Student: What is the starting design, and how does it sit on its target?

The target, an HTH arsR-type domain-containing protein from Candidatus Pacearchaeota: MKDKSFFLQYLGDHPRIRILDFLMDNFALDFSMPQIAQGSSVAYTTLIEILPKLIKQEIIVETRKIGKSKLYKINLNNPIAKALFAIDIKLSEAAVQKEKIIV

The starting minibinder, 90 residues long: NKLKEIIKLIIDKIKELVDKYVEIKKKGTENTIDNIIKVKEEFIKEVIEEVGDEELVKKLFTEGKDENGNKPVPKGNKEVIEMAFKELKQ

A model of the two together, with the target as the first chain:
């Protein structure tokens, strides 16, 4: 099964999880809301509803503005976000082991 | 031509990042997660500086395969981490 990350498979393929999966996969970069919607495959109207909640929880942080566009990234200084990232890394390790063992 | 050179530069730096991830995982300390974060942030800064075009870098790392099925660089951090784990299993 290669069309979804193990993060989505284990935690559920929901818009909030897609947003987190995308931002953690690109944790050293920040993005505008249109870029997040495109990269996470979440409708922009859905992202507008979800992102403010993740920002209030300090799991996602606004980093800068370029022109009128605000940019956002995952806040790996937040203990919950870091724990999710650690889970994502372990799931990536498991994915490699399954591909090698299955053969 | 110019895009091919940028892609080659990024691929070479990804190989260096993979080597750093391998070393971090070999040590297996309680700082593993923090060290992975640190070296990736340094990597991205270096790539953006050398390419000189942050939006192109974001595109190359975040977009999937093109219409011909070609993926110019590994997509996102998961693929780089998987490359490192595959090397450790060798």
């Amino acid at each position: 099964m290669k069309d979804k990350s193990f993060f989505l498979q284990y935690l559920g393929d929901h818009p909030r999880i897609r947003i987190l999966d995308f931002l953690m996969d690109n944790f050293a970069l920040d993005f505008s809301m249109p870029q997040i919607a495109q990269g996470s495959s979440v409708a922009y109207t859905t992202l507008i509803e979800i992102l403010p909640k993740l920002i209030k929880q300090e799991i996602i942080v606004e980093t800068r503005k370029i022109g009128k566009s605000k940019l956002y990234k995952i806040n790996l200084n937040n203990p919950i976000a870091k724990a999710l990232f650690a889970i994502d890394i372990k799931l990536s390790e498991a994915a490699v082991q399954k591909e090698k063992i299955i053969v | 031509n110019k895009l091919k050179e940028i892609i080659k530069l990024i691929i070479d730096k990804i190989k260096e990042l993979v080597d750093k991830y391998v070393e971090i995982k070999k040590k297996g300390t309680e700082n593993t997660i923090d060290n992975i974060i640190k070296v990736k942030e340094e990597f991205i800064k270096e790539v953006i500086e050398e390419v000189g075009d942050e939006e192109l870098v974001k595109k190359l790392f975040t977009e999937g395969k093109d219409e011909n099925g070609n993926k110019p660089v590994p997509k996102g951090n998961k693929e780089v981490i998987e490359m490192a784990f595959k090397e450790l299993k060798q």

Tutor: Binder helix 2 lays Ile33, Ile36 and Ile37 on a hydrophobic target patch including Phe27, Phe85 and Ile89. Helix 3 meets the target loop around Asp30. Helix 4 places Asn77 and Lys78 by target Asp25, then runs alongside target Val96. All structures and outcomes here are computed, not measured. Each step mutates the parent, the best binder so far.

Student: Is Ile36→Thr bad news for predicted binding?

Tutor: Yes, it suffers badly. Ile36 rests on target Phe85 and Ile89, and with threonine the model finds no convincing placement for the binder. A hydroxyl probably sits poorly against these greasy side chains.

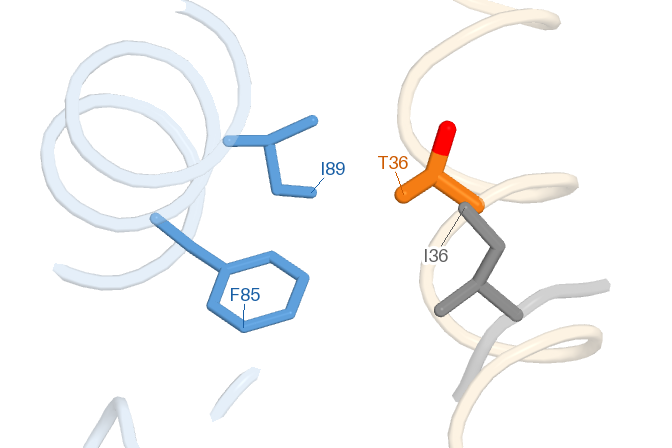
Ile36→Thr beside target Phe85 and Ile89, with the old side chain gray, the new one orange and target residues blue. Throughout, dashed lines are the polar contacts of just the one model drawn; a bond that most other predictions lack is treated as absent in the text.

Student: Tell me plainly whether Gly76→Phe helps or harms predicted binding.

Tutor: It harms. This loop glycine only grazes target Asp25 and Asn26. Phenylalanine reaches target Ile89 and makes a backbone hydrogen bond to Asp25, but binder Lys78 loses its salt bridge to target Asp21 and some packing. The ring may disturb that neighbor.

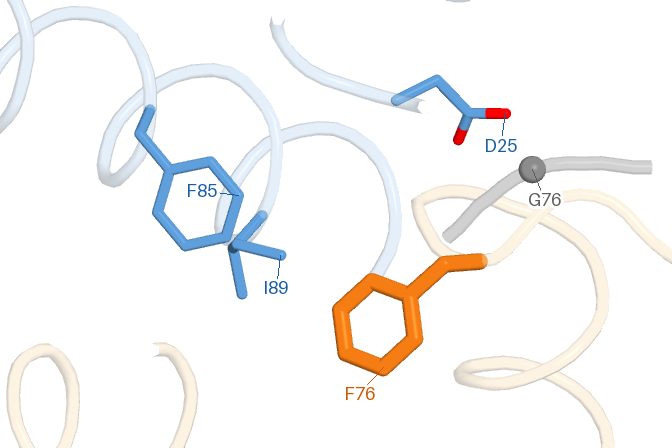
Gly76→Phe near target Asp25, Phe85 and Ile89, with the old binder overlaid on the new pose.

Student: Could Lys40→Gly boost the modelled affinity?

Tutor: Yes, it likely does, so this becomes the parent. Lys40 leans on target Phe27, whereas glycine hardly reaches it, and distant binder Lys89 gains a hydrogen bond to the backbone of target Val96. Perhaps removing a long, charged side chain lets the binder settle better.

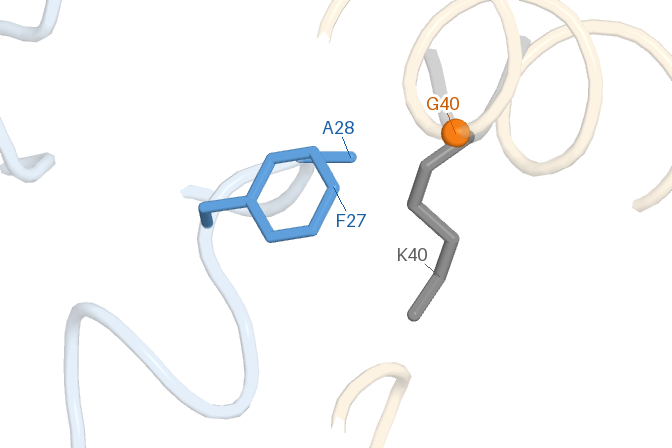
Lys40→Gly beside target Phe27 and Ala28.

Student: Would Ile33→Lys, Ile37→Leu and Glu54→Phe hurt how the binder is expected to stick?

Tutor: Yes, severely, and no reliable pose emerges. In the parent, both isoleucines cover target Phe85 and its neighbors, while Glu54 pairs with target Arg64. A charge on the hydrophobic patch is a plausible culprit, but the three effects can't be separated.

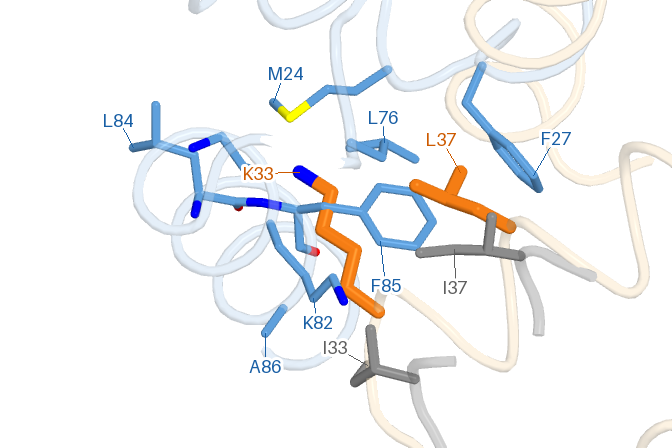
Ile33→Lys and Ile37→Leu near target Phe27, Leu76 and Phe85, with the variant overlaid on the parent's pose.

Student: Do Lys78→Arg and Lys89→Asn strengthen predicted binding?

Tutor: Yes, and both are carried forward. Arginine keeps lysine's salt bridges to target Asp21, Asp25 and Asp88, adding a hydrogen bond to the Asp21 backbone and contact with Ser5. Its broad guanidinium group may suit this acidic cluster. Asn89 largely lets go of target Val96 and Lys100. Neither mutation can claim the gain alone.

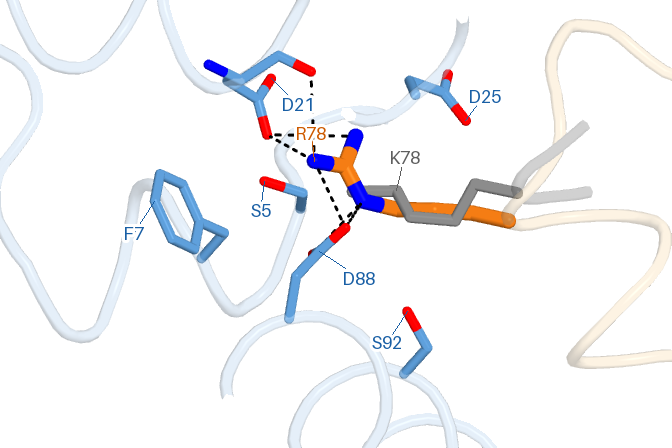
Lys78→Arg among target Ser5, Asp21, Asp25 and Asp88.

Student: Are Lys25→Leu, Thr62→Val and Arg78→Lys bad news in the model?

Tutor: Yes, predicted binding suffers. Leu25 gives up the salt bridge to target Glu93, and Lys78 misses the one to target Asp21. Val62 lies on target Phe22 and Phe31, as threonine does. The lost charge pairs could explain the decline.

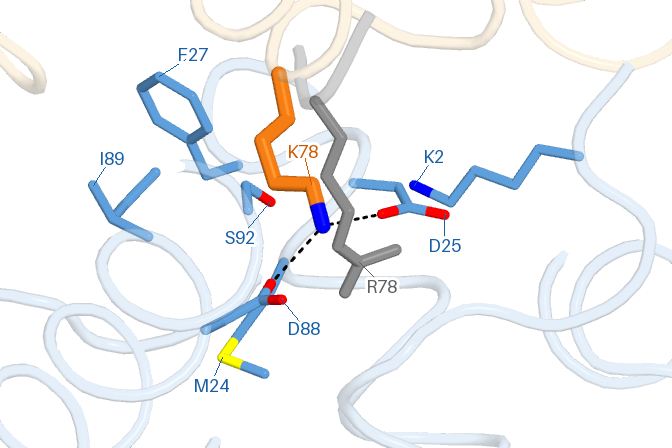
Arg78→Lys near target Asp25, Phe27 and Asp88.

Student: Does Glu41→Asp help or harm the computed binding?

Tutor: Neither, really, so the parent stays. Glu41, on helix 2, lies against target Phe27 and Ala28 and forms a salt bridge with Lys73. The shorter aspartate only brushes all three, suggesting those contacts are dispensable.

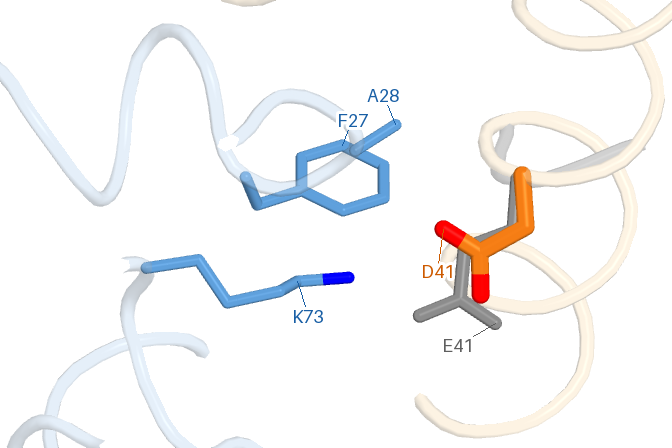
Glu41→Asp near target Phe27, Ala28 and Lys73.

Student: Could Ile36→Val raise the predicted affinity?

Tutor: No, it likely stays level. Both side chains rest on target Phe85. Valine has nearly the shape of threonine, which fares so much worse, so this position seems to care more about being nonpolar than about length.

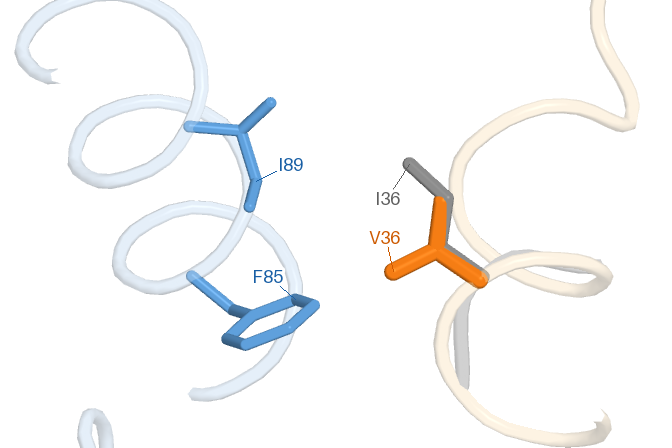
Ile36→Val beside target Phe85 and Ile89.

Student: Would Ile44→Leu, Arg78→Tyr and Lys86→Ala hurt binding?

Tutor: Yes, they're predicted to hurt a lot. Leu44 keeps contact with target Ala28 and Leu29. Tyr78 hydrogen-bonds to target Ser92 but forfeits all three salt bridges, and Ala86 loses the one to target Glu99. Leaving those acids unpaired is probably costly.

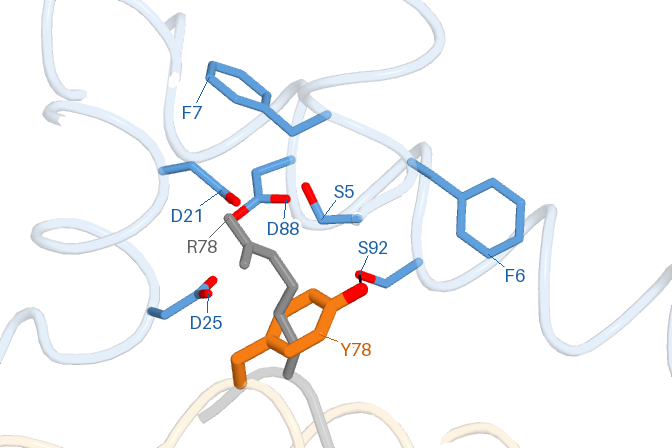
Arg78→Tyr near target Asp21, Asp25, Asp88 and Ser92.

Student: Do Ile33→Met, Glu54→Leu and Lys86→Phe strengthen the modelled binding?

Tutor: No, it gets weaker. Met33 stays on the hydrophobic patch but leaves target Lys82. Leu54 cannot pair with target Arg64, and Phe86 finds no lasting partner. Binder Lys58 also loses its salt bridge to target Asp30. The added hydrophobic groups seem to offer little in return.

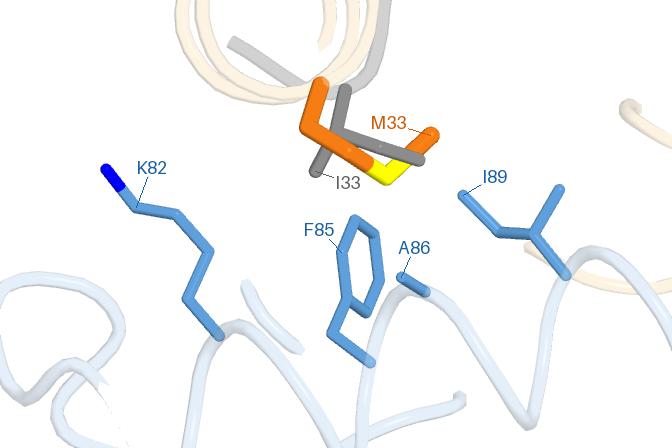
Ile33→Met by target Lys82, Phe85, Ala86 and Ile89.

Student: Are Phe61→Gln, Arg78→Tyr and Lys86→Tyr bad news for predicted binding?

Tutor: Yes, it drops sharply. Position 61, on helix 3, only skims the target either way. Tyr78 touches just target Ser92, and Tyr86 trades target Val96 and Glu99 for Lys100. Again positions 78 and 86 lose their charges together, so their shares are unclear.

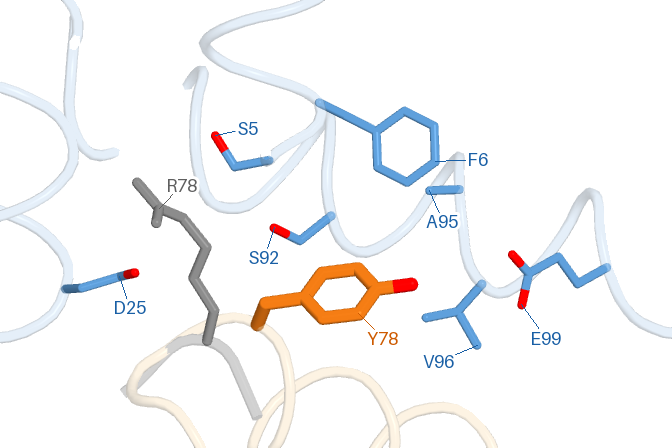
Arg78→Tyr near target Ser5, Asp25 and Ser92.

Student: Plainly, do Val22→Ala, Ile44→Val and Phe61→Leu help or harm?

Tutor: They help predicted binding, and all three enter the parent. Position 22 makes no stable target contact before or after, Val44 retains target Ala28 and Leu29, and Leu61 remains peripheral. Binder Thr62 swaps target Phe22 for Asn26. Each side chain shrinks, but the contacts don't explain the gain.

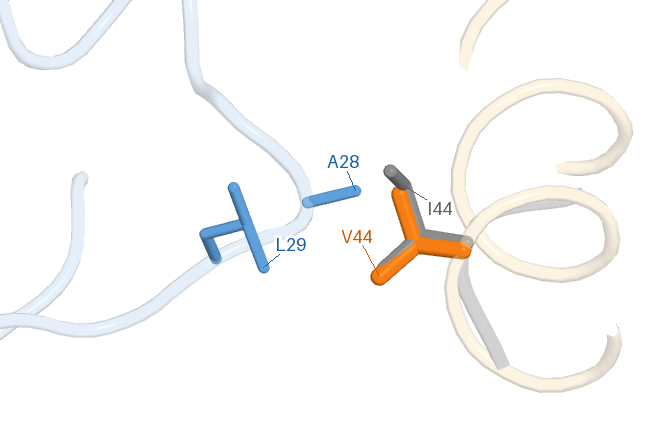
Ile44→Val beside target Ala28 and Leu29.

Student: Could Ile33→Val, Ile37→Phe and Lys86→Ser boost the expected affinity?

Tutor: No, they likely reduce it. Val33 no longer reaches target Lys82. Phe37 keeps target Phe27 and Leu76 but loses Lys82 and Phe85, while Ser86 gives up target Glu99. Poorer coverage of the patch and the missing salt bridge may both contribute.

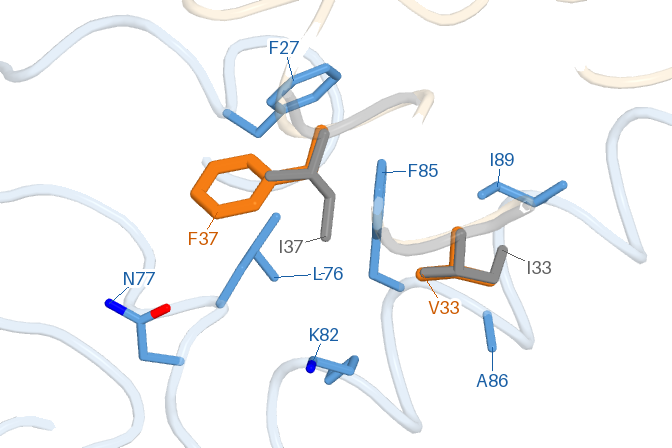
Ile33→Val and Ile37→Phe near target Phe27, Leu76, Lys82 and Phe85.

Student: Would Tyr21→Phe, Asn77→Ser and Arg78→Lys hurt the predicted grip?

Tutor: Yes, greatly. Position 21 loses its faint touch on target Phe27. Ser77 keeps only one of asparagine's two hydrogen bonds with target Asp25, and Lys78 lacks contact with target Asp21 and Ser5. Binder Lys25 also parts from target Glu93. The polar network looks thinner, though no single mutation is isolated.

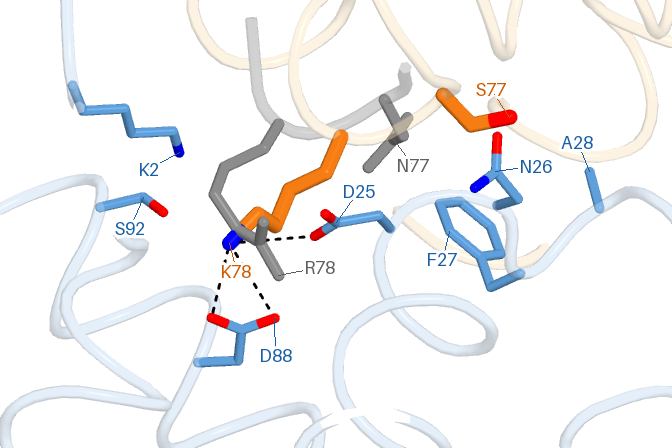
Arg78→Lys and Asn77→Ser near target Asp25, Phe27 and Asp88.

Student: Do Glu55→Asn and Leu61→Ile strengthen binding?

Tutor: No, predicted binding stays about the same, and neither is kept. Asn55 drops the hydrogen bond to target Gln35, which therefore seems to matter little. Ile61, like leucine, just grazes target Asn26 and Leu29.

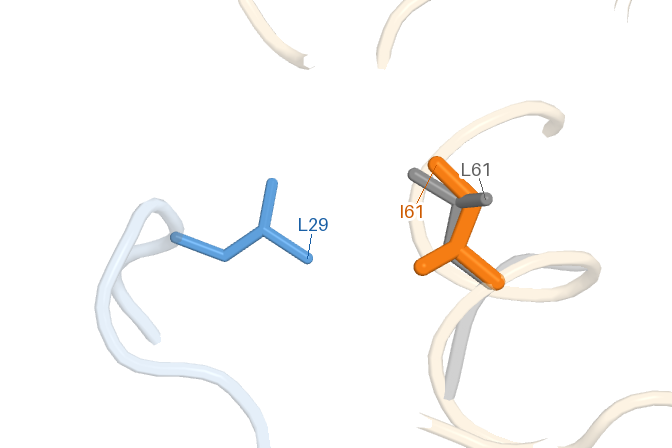
Leu61→Ile beside target Leu29.

Student: Are Ile36→Asp and Leu61→Ile bad news in the predictions?

Tutor: Yes, very, and the model cannot place the binder with confidence. Since Ile61 is tolerated in the previous step, suspicion falls on Asp36, which replaces a hydrophobic contact on target Phe85 with a charge. That fits the results with threonine and valine.

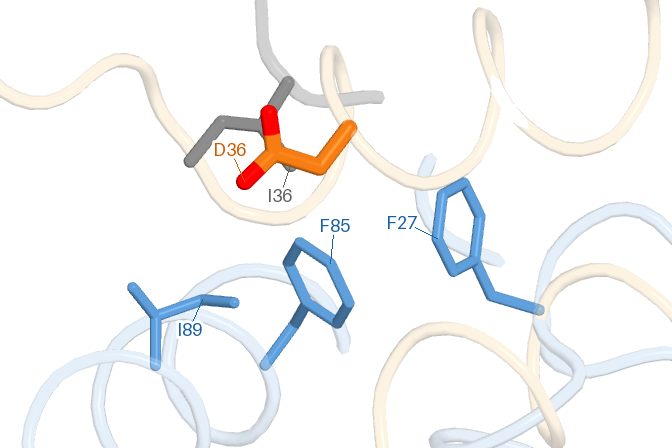
Ile36→Asp near target Phe27, Phe85 and Ile89, with the variant overlaid on the parent's pose.

Student: Tell me whether Arg78→Lys, Glu82→Ile and Lys86→Glu help or harm predicted binding.

Tutor: They harm it greatly. Lys78 pairs with target Asp21 and Asp88 but loses the Asp25 salt bridge. Ile82 and Glu86 still touch target Val96, but Glu86 puts an acid where lysine pairs with target Glu99. That reversal may compound the loss at 78.

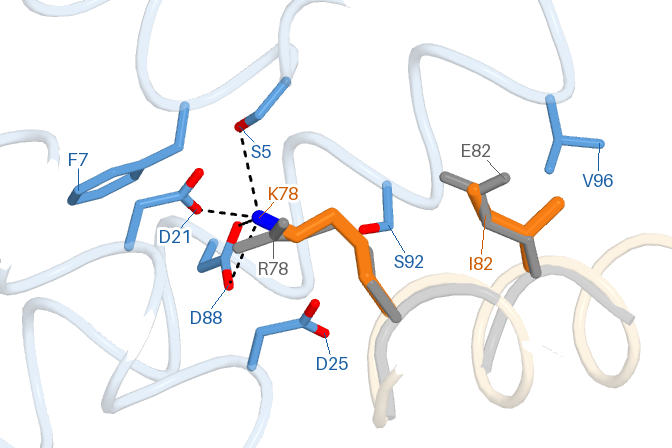
Arg78→Lys and Glu82→Ile near target Asp21, Asp25, Asp88 and Val96.

Student: Could Leu61→Ile alone boost the computed affinity?

Tutor: No, it likely stays level. Leucine skims target Asn26 and Leu29, and isoleucine only Leu29. This further points to Asp36 as the trouble when the two are combined.

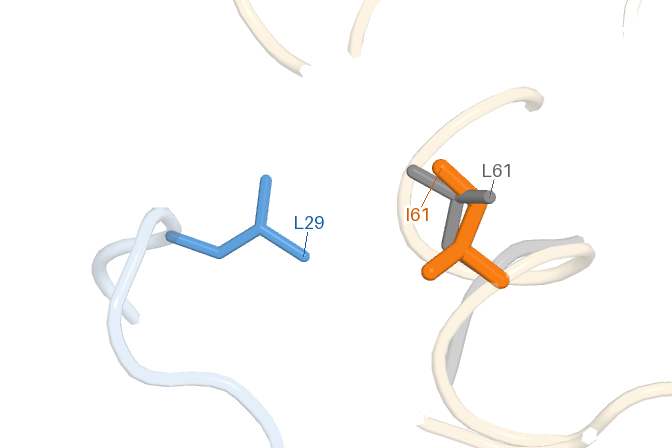
Leu61→Ile next to target Leu29.

Student: Would Glu41→Leu hurt how the binder sticks?

Tutor: Yes, it's predicted to hurt badly. Leucine still touches target Phe27 and Ala28 but cannot pair with Lys73. The pose shifts, pulling binder Ile33 off target Lys82 and Ile89 and breaking the backbone-to-backbone bond between binder Asn77 and target Asp25. Aspartate loses the salt bridge harmlessly, so removing the acid altogether, or adding hydrophobic bulk, is the likelier cause.

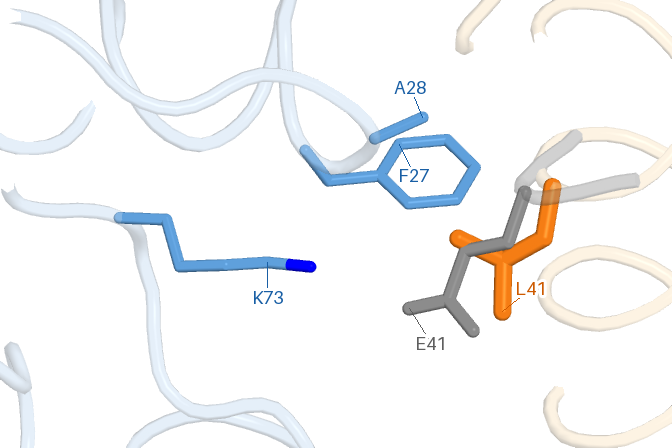
Glu41→Leu near target Phe27, Ala28 and Lys73.

Student: Which design comes out best overall?

Tutor: The one carrying Val22→Ala, Lys40→Gly, Ile44→Val, Phe61→Leu, Lys78→Arg and Lys89→Asn. It is predicted to bind far better than the start, with a confidently modelled interface.

Its sequence: NKLKEIIKLIIDKIKELVDKYAEIKKKGTENTIDNIIKVGEEFVKEVIEEVGDEELVKKLLTEGKDENGNKPVPKGNREVIEMAFKELNQ

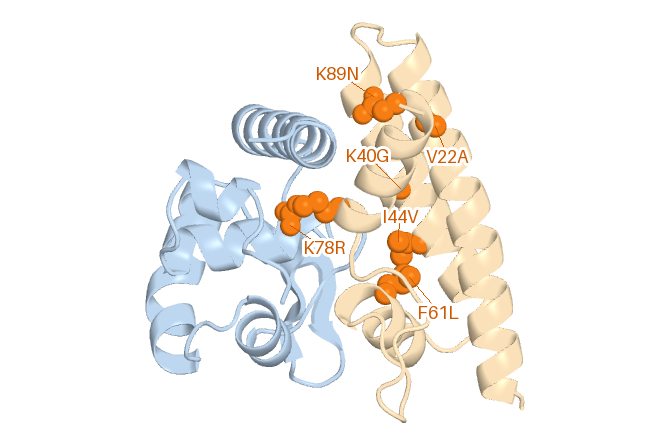
The final complex, with the target pale blue, the binder pale orange and side chains that differ from the start as orange spheres.

Student: So what does this target want from a binder?

Tutor: The predictions favor nonpolar side chains at binder positions 33, 36 and 37, covering the target patch around Phe85. Isoleucine suits all three, and valine also serves at 36. They favor Arg78 among target Asp21, Asp25 and Asp88, supported by Asn77, and lysines at 25 and 86 facing target Glu93 and Glu99, although that evidence comes from combined mutations. Glycine is preferred to lysine at 40, and either acid works at 41, while 55 and 61 allow some freedom.

They disfavor polar or charged groups at 36, leucine at 41, phenylalanine at 76, and combinations that strip positive charge from 78 and 86.